Q: Which surface does the binder cover? The target is a D,D-heptose 1,7-bisphosphate phosphatase from Bacteroidota, possibly just one domain.

Target: MQKAVFLDRDGVINDGTNYYTYTIDSFVFNPGIFEGLRMLQEQGYMLIVITNQSGVAKGVYTIADVESVHAHMVTQLQKRGITITHVYYCPHHPDVSTCQCRKPGTLLFEQAIAAYNIDIKKSYMIGDSKRDIEAAQKVGIQGILIAKNESIVPYCNTIISHE

Starting nanobody, numbered sequentially: DVQLVESGGGLVNPGGSLRLSCAASGRTISDLTMGWFRQAPGKEREFVVAISLFDTTNDAVSLEGRFTISRDNAKNTVYLQINSLRPEDTAVYYCASSIIQNKDGRLPESSYIYWGQGTLVTVSS

In silico complex, binder last:
Amino acid sequence: MQKAVFLDRDGVINDGTNYYTYTIDSFVFNPGIFEGLRMLQEQGYMLIVITNQSGVAKGVYTIADVESVHAHMVTQLQKRGITITHVYYCPHHPDVSTCQCRKPGTLLFEQAIAAYNIDIKKSYMIGDSKRDIEAAQKVGIQGILIAKNESIVPYCNTIISHE
Amino acid sequence: DVQLVESGGGLVNPGGSLRLSCAASGRTISDLTMGWFRQAPGKEREFVVAISLFDTTNDAVSLEGRFTISRDNAKNTVYLQINSLRPEDTAVYYCASSIIQNKDGRLPESSYIYWGQGTLVTVSS
Repeated sequence: MQKAVFLDRDGVINDGTNYYTYTIDSFVFNPGIFEGLRMLQEQGYMLIVITNQSGVAKGVYTIADVESVHAHMVTQLQKRGITITHVYYCPHHPDVSTCQCRKPGTLLFEQAIAAYNIDIKKSYMIGDSKRDIEAAQKVGIQGILIAKNESIVPYCNTIISHE
Repeated sequence: DVQLVESGGGLVNPGGSLRLSCAASGRTISDLTMGWFRQAPGKEREFVVAISLFDTTNDAVSLEGRFTISRDNAKNTVYLQINSLRPEDTAVYYCASSIIQNKDGRLPESSYIYWGQGTLVTVSS
């Protein structure tokens, strides 16, 4: 079974100061993200992104915009030796439709756990919202709540020490 | 960065009750797992009780429900209510916090990274 760190995108990987981030020009990596992700990868953690992208449902941006930003994110991380195994996103909002994939819903976690044979007891979710932690806990994954845009490096140190 | 300061320790008679306080600064306690540990003279530090960020509590079974954790988010303060005090409860009591959240609210001691300096509870014999 494979240990993993699940990550929210906005406010964790990239600066989440603006409510929506849907262009490459506005996608800015948070301080410490490359160092933190490399630390986790070097300790054998698979890295998986799970993000709510409600701007699609709200008509602010498109699926194509989301996928363009995600391709940029993955490419820039890869250039720095960091492999993201998969980026899962929910394009829905409850004001428009119902779904099971928007956090604190668990569908995207369940898909990742099945696809990659994730060891939930040895895995963590890093998020800047209690809903991220709630979703992870529902599937038995430990949560780490950070402040928006905070460096993940101290939290990565804690994850590594917890093993 | 989180600072924790315990208070409320002192000398109490067997059968009595005591409430310890842990004032936190630097971060909102509602975002953390908060716990209480104790160390009796000559013994290893041991888990007493914890509360998760979703208010799930978990206490050490050996303490028979005599220890109750609560928090006041407005005061950024965690409490330990100790009832039916016994001489073996004599210990330094530590407040601690962790950034790790699990479903049960109970974590290994190594997961707690912020610690207070402790407050002494002495139960007379």

A: It covers a strand, including the target's G143 and L145, and the neighboring helices, one bearing K130 and Q137, the other Y155, T158 and H162. All structures and binding effects here are computed, not measured, and may be mistaken.

Q: Each design alters the parent, the best binder so far. Which way does predicted affinity move with D to S at position 31, I to Y at 100, Q to L at 101 and K to Y at 103?

A: Sharply downward. In the parent, CDR1's D31 rests against the target's L145, while in CDR3, I100 meets Q142 and H162, Q101 pairs backbones with G143, and K103 grazes Q137. The new design has no reliable placement, and no single substitution can be blamed.

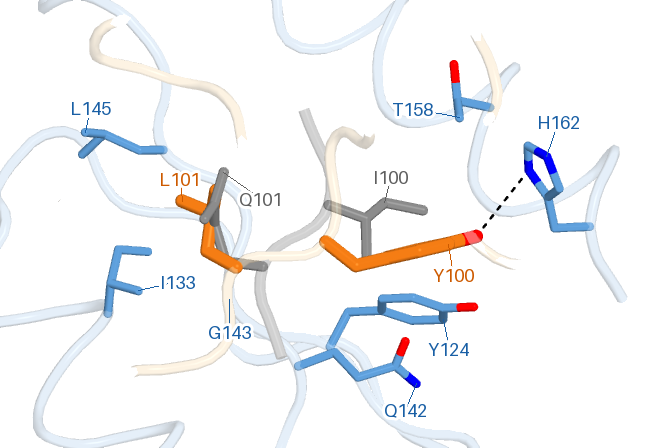
I to Y at 100 and Q to L at 101 near the target's Q142, G143 and H162, with old side chains gray, new ones orange and target residues blue. The close-ups each come from a single predicted structure, whose polar contacts are dashed; the text counts only contacts that most of the models share.

Q: What is the predicted verdict on L to F at position 53: tighter, looser or the same?

A: Much looser. This CDR2 leucine lies against the target's K130. With phenylalanine, the complex becomes uncertain, perhaps because a rigid ring fits poorly there.

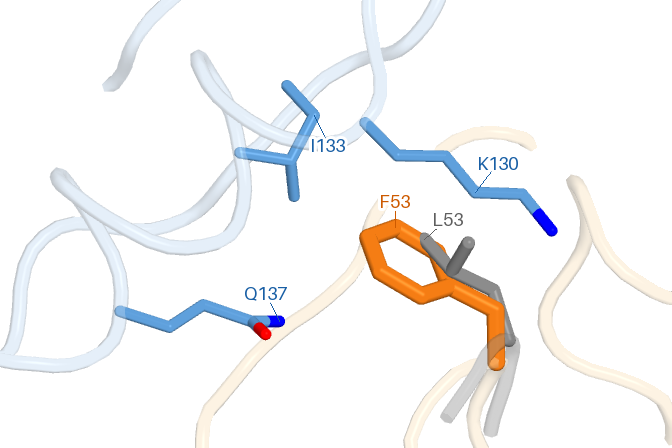
L to F at 53, with the target's K130, I133 and Q137.

Q: K to Y at position 103 alone: keep or toss?

A: Toss; predicted binding worsens greatly, and no dependable binding mode emerges. The lysine only brushes the target's Q137, so its contacts don't explain the size of the loss.

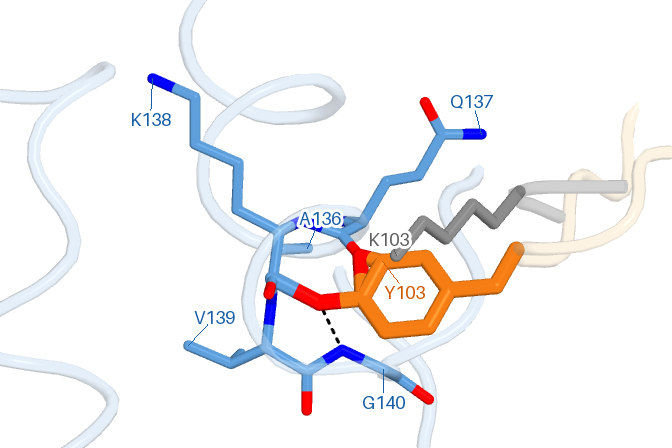
K to Y at 103, with the target's Q137 and K138.

Q: With S to V at position 30, Q to Y at 101, N to R at 102 and S to K at 111, is binding tightened or loosened?

A: Greatly loosened, by the prediction. The parent's S30, Q101, N102 and S111 hydrogen-bond to the target's K130, G143, Q137 and H162, respectively. Every replacement is larger, so crowding is plausible, but the modelled complex is too uncertain to say where.

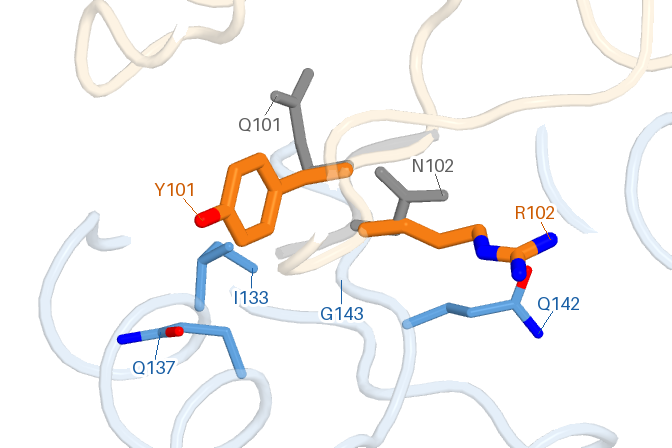
Q to Y at 101 and N to R at 102, with the target's Q137, Q142 and G143.

Q: Where does affinity go with L to W at position 53?

A: Far downward, as computed. Leucine's contact with the target's K130 gives way to an unresolved interface. Phenylalanine fared similarly, suggesting that this spot has little room for aromatic rings.

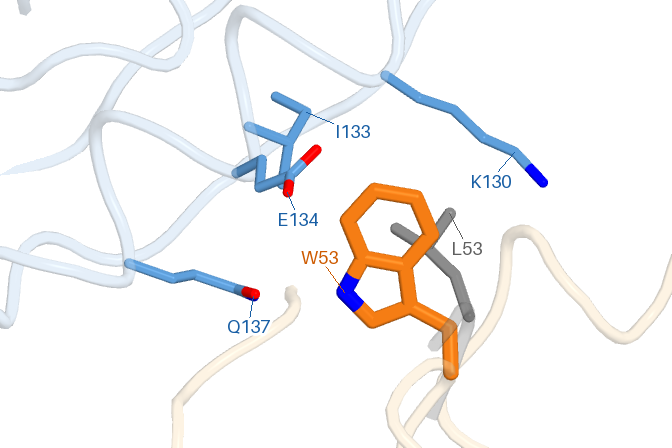
L to W at 53, with the target's K130, I133 and E134.

Q: Your verdict on Q to S at position 101?

A: Tighter in the prediction, so this becomes the parent. Glutamine lay against the target's I133 and G143. Serine gives up that packing, keeps the backbone hydrogen bond to G143 and adds a bond to Q137. A short polar side chain seems to suit the space between strand and helix.

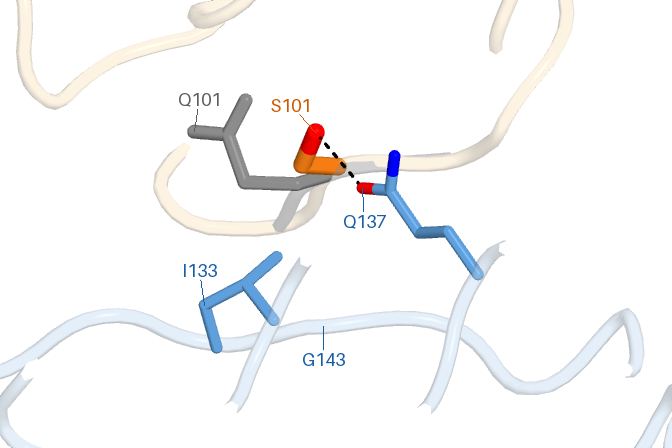
Q to S at 101, with the target's I133, Q137 and G143.

Q: Keep or toss R to E at position 27?

A: Either; predicted binding is about the same, and the parent stands. This CDR1 arginine hydrogen-bonds to the target's Y155 and the backbone of L145, whereas glutamate makes no lasting contact. Those bonds may add little, as can happen when water competes for polar groups.

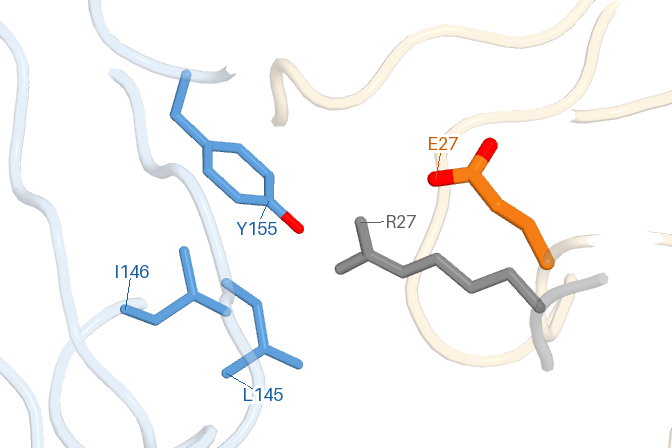
R to E at 27, with the target's L145 and Y155.

Q: Does K to P at position 103 tighten or loosen binding?

A: It looks looser in the model. Proline retains lysine's contact with the target's Q137 and adds G140, while the binder's I100 gains T158. However, F54 loses the target's K130, and N102 loses its backbone bond to Q137. Proline's constrained backbone may shift how the nanobody sits.

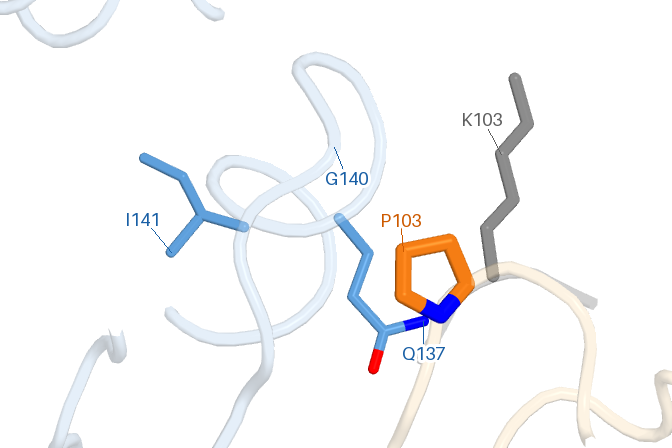
K to P at 103, with the target's Q137 and G140.

Q: Which way does I to F at position 99 move affinity?

A: Upward, by the prediction, and it is carried forward. This CDR3 isoleucine touched the target's Y155 and T158; phenylalanine settles against Y155. A good fit between aromatic side chains may matter more than touching several neighbors.

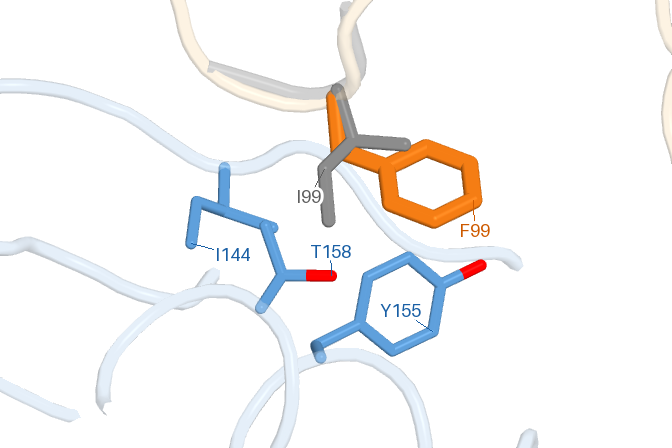
I to F at 99, with the target's I144, Y155 and T158.

Q: Tighter, looser or the same with K to F at position 103?

A: Looser, as modelled. Lysine skims the target's Q137 and K138, and phenylalanine only Q137, a difference that explains little. Since tyrosine and proline also lost ground, lysine's flexibility or charge may suit this edge of the site.

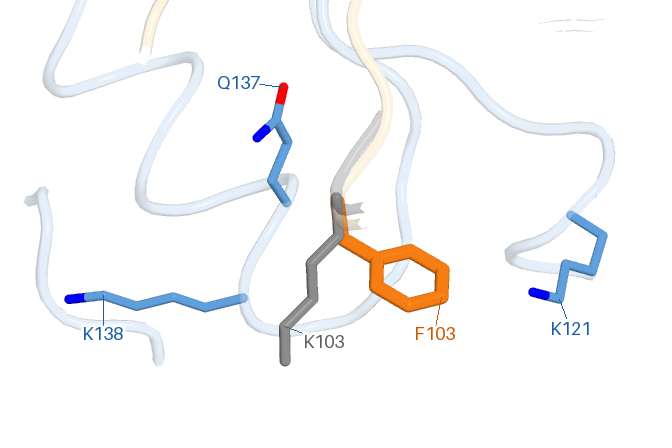
K to F at 103, with the target's Q137 and K138.

Q: Is S to N at position 30 one to keep or toss?

A: Either; expected binding hardly changes, so serine stays. Asparagine preserves the backbone bond to the target's K130 and adds another hydrogen bond to it, as does the backbone of the binder's L53. Extra hydrogen bonds need not bring a net gain.

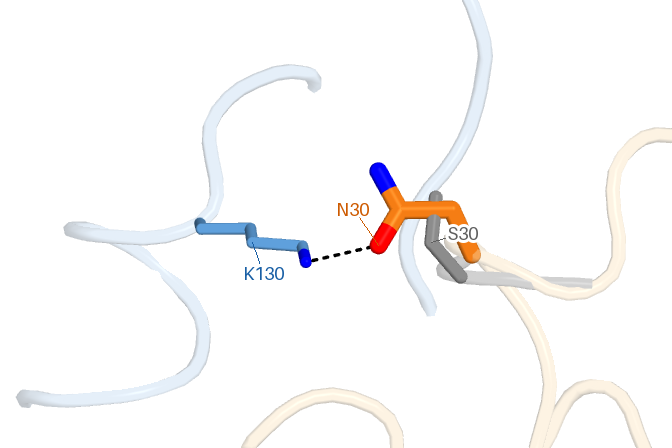
S to N at 30, with the target's K130.

Q: With N to G at position 102, is binding tightened or loosened?

A: Loosened, the prediction suggests. The backbone bond to the target's Q137 survives, while the binder's F99 gains I144 and I100 loses Y124. Glycine may leave CDR3 floppier and costlier to hold in place.

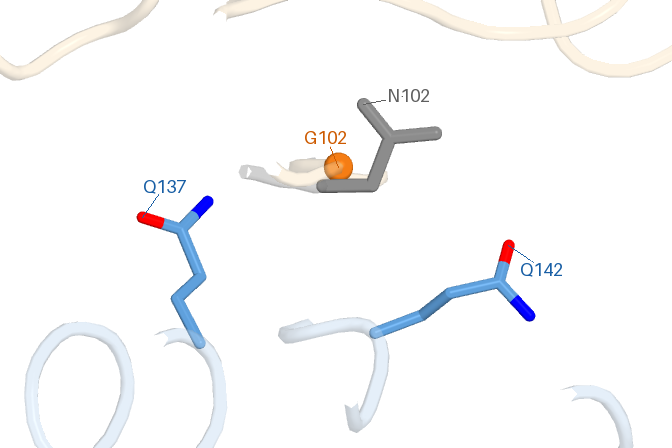
N to G at 102, with the target's Q137 and Q142.

Q: Where does affinity head with L to Y at position 53, I to V at 100, S to Y at 101 and I to E at 113?

A: Steeply downward in the prediction, with no trustworthy arrangement of the pair. The parent's I100 nestles among the target's Y124, Q142, I144, T158 and H162, and I113 meets T158. Valine might fill that space less well, while the tyrosines replace L53 beside K130 and S101 beside Q137. A ring at 53 is suspect, but these effects cannot be separated.

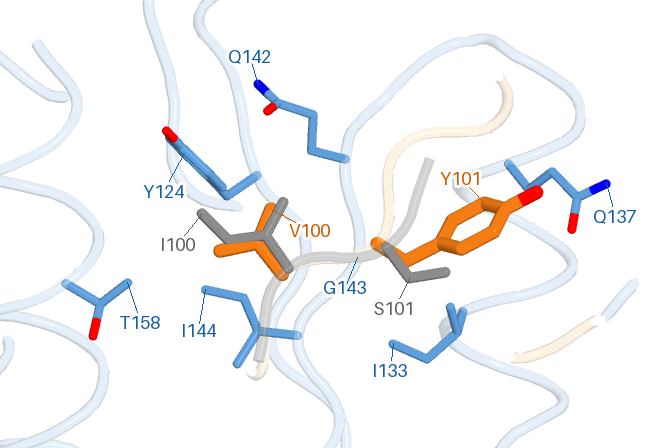
I to V at 100 and S to Y at 101, with the target's Y124, Q137, G143 and I144.

Q: What is the verdict on I to T at position 113?

A: About the same predicted binding, so the parent is unchanged. Isoleucine leans on the target's T158, which the smaller threonine scarcely reaches. That CDR3 contact appears to contribute little.

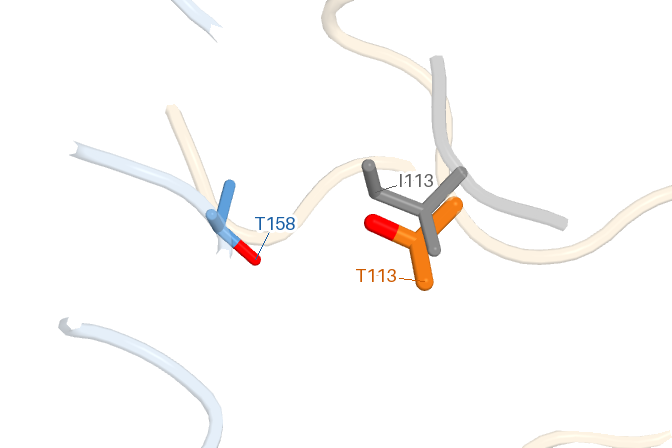
I to T at 113, with the target's T158.

Q: Keep or toss S to D at position 30, S to T at 52, S to G at 110 and S to L at 111?

A: Keep; predicted binding improves, making this the parent. D30 retains the backbone bond to the target's K130 and adds a salt bridge with it. L111 trades serine's hydrogen bond to H162 for packing against it. Positions 52 and 110 make no persistent target contact before or after. The binder's F99 also gains I144, while I100 loses Q142. Charge pairing and nonpolar packing are plausible contributors, but neither is isolated.

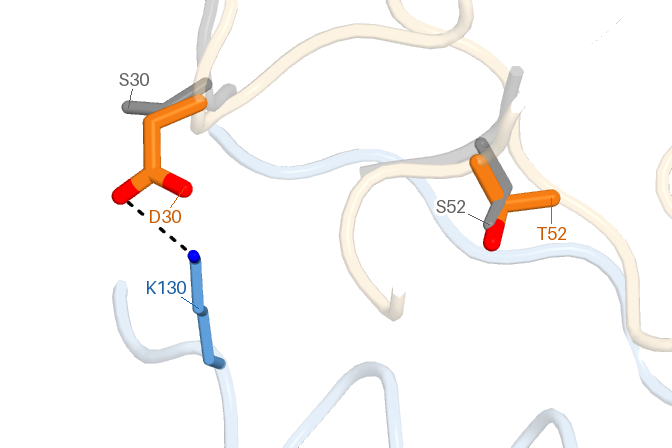
S to D at 30 and S to T at 52, with the target's K130.

Q: Does R to F at position 27 tighten or loosen binding?

A: It loosens it, as computed. Phenylalanine forfeits arginine's bonds to the target's L145 and Y155 and finds no stable partner. The binder's L53 gains L145, but D30 loses its backbone bond and salt bridge to K130. Since glutamate shed arginine's bonds harmlessly in an earlier parent, the disturbance at D30 is the likelier cause.

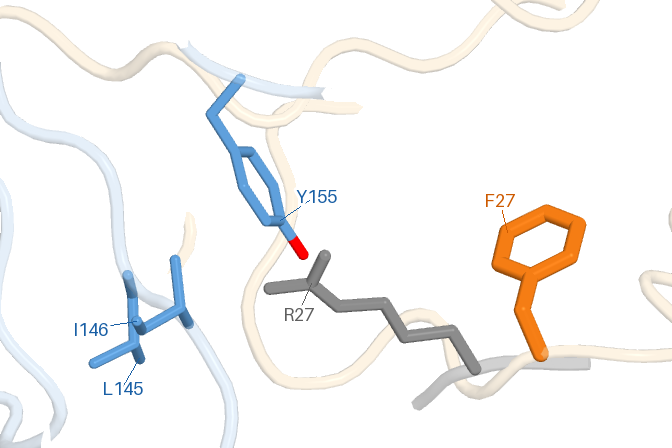
R to F at 27, with the target's L145 and Y155.

Q: Which way does affinity move with R to F at position 27, N to R at 102, K to N at 103 and L to S at 111?

A: Far downward, by the prediction. F27 again lacks arginine's bonds, D30 lets go of the target's K130, and F99 loses I144. New contacts apparently don't compensate: R102 lies against Q142, which asparagine only grazed, N103 bonds to Q137's backbone where lysine packed, and S111 still touches H162 while adding a backbone bond. The blame cannot be apportioned.

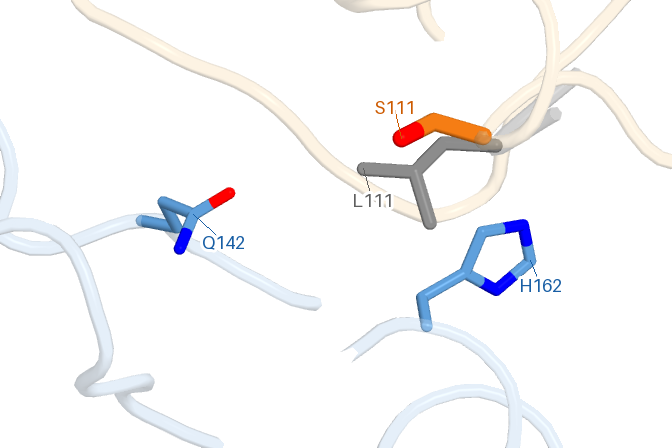
L to S at 111, with the target's Q142 and H162.

Q: Which design is best overall?

A: The one combining S to D at position 30, S to T at 52, I to F at 99, Q to S at 101, S to G at 110 and S to L at 111. It has a confidently modelled interface and far better predicted binding than the start.

Final sequence: DVQLVESGGGLVNPGGSLRLSCAASGRTIDDLTMGWFRQAPGKEREFVVAITLFDTTNDAVSLEGRFTISRDNAKNTVYLQINSLRPEDTAVYYCASSFISNKDGRLPEGLYIYWGQGTLVTVSS

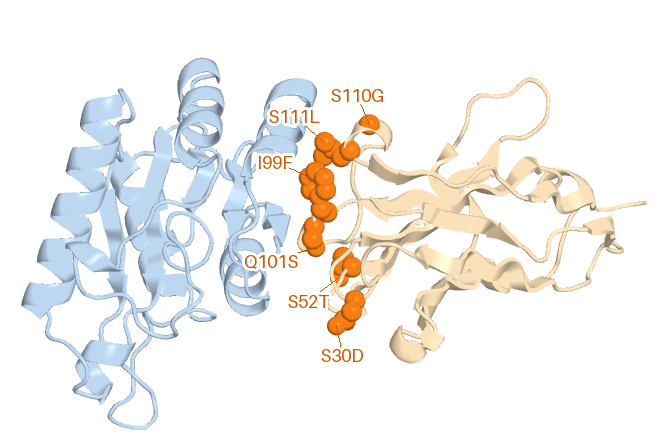
The final complex, with the target pale blue, the binder pale orange and side chains that differ from the start as orange spheres.

Q: What does this target want from a binder?

A: The predictions favor a CDR3 running along the target's strand, with aromatic F99 against Y155, nonpolar I100 against Y124 and I144, and small, polar S101 bonding to Q137 and G143. Around the target's K130, they favor leucine at 53, beside F54, which covers that helix but was never varied. Acidic D30 facing K130 and nonpolar L111 against H162 also fit, though they helped only as part of a group.

The predictions argue against aromatic rings at binder positions 27, 53 and 103, glycine at 102 and proline at 103. Keeping N102 and K103 looks safest despite their modest contacts, while 113 tolerates a smaller, polar side chain.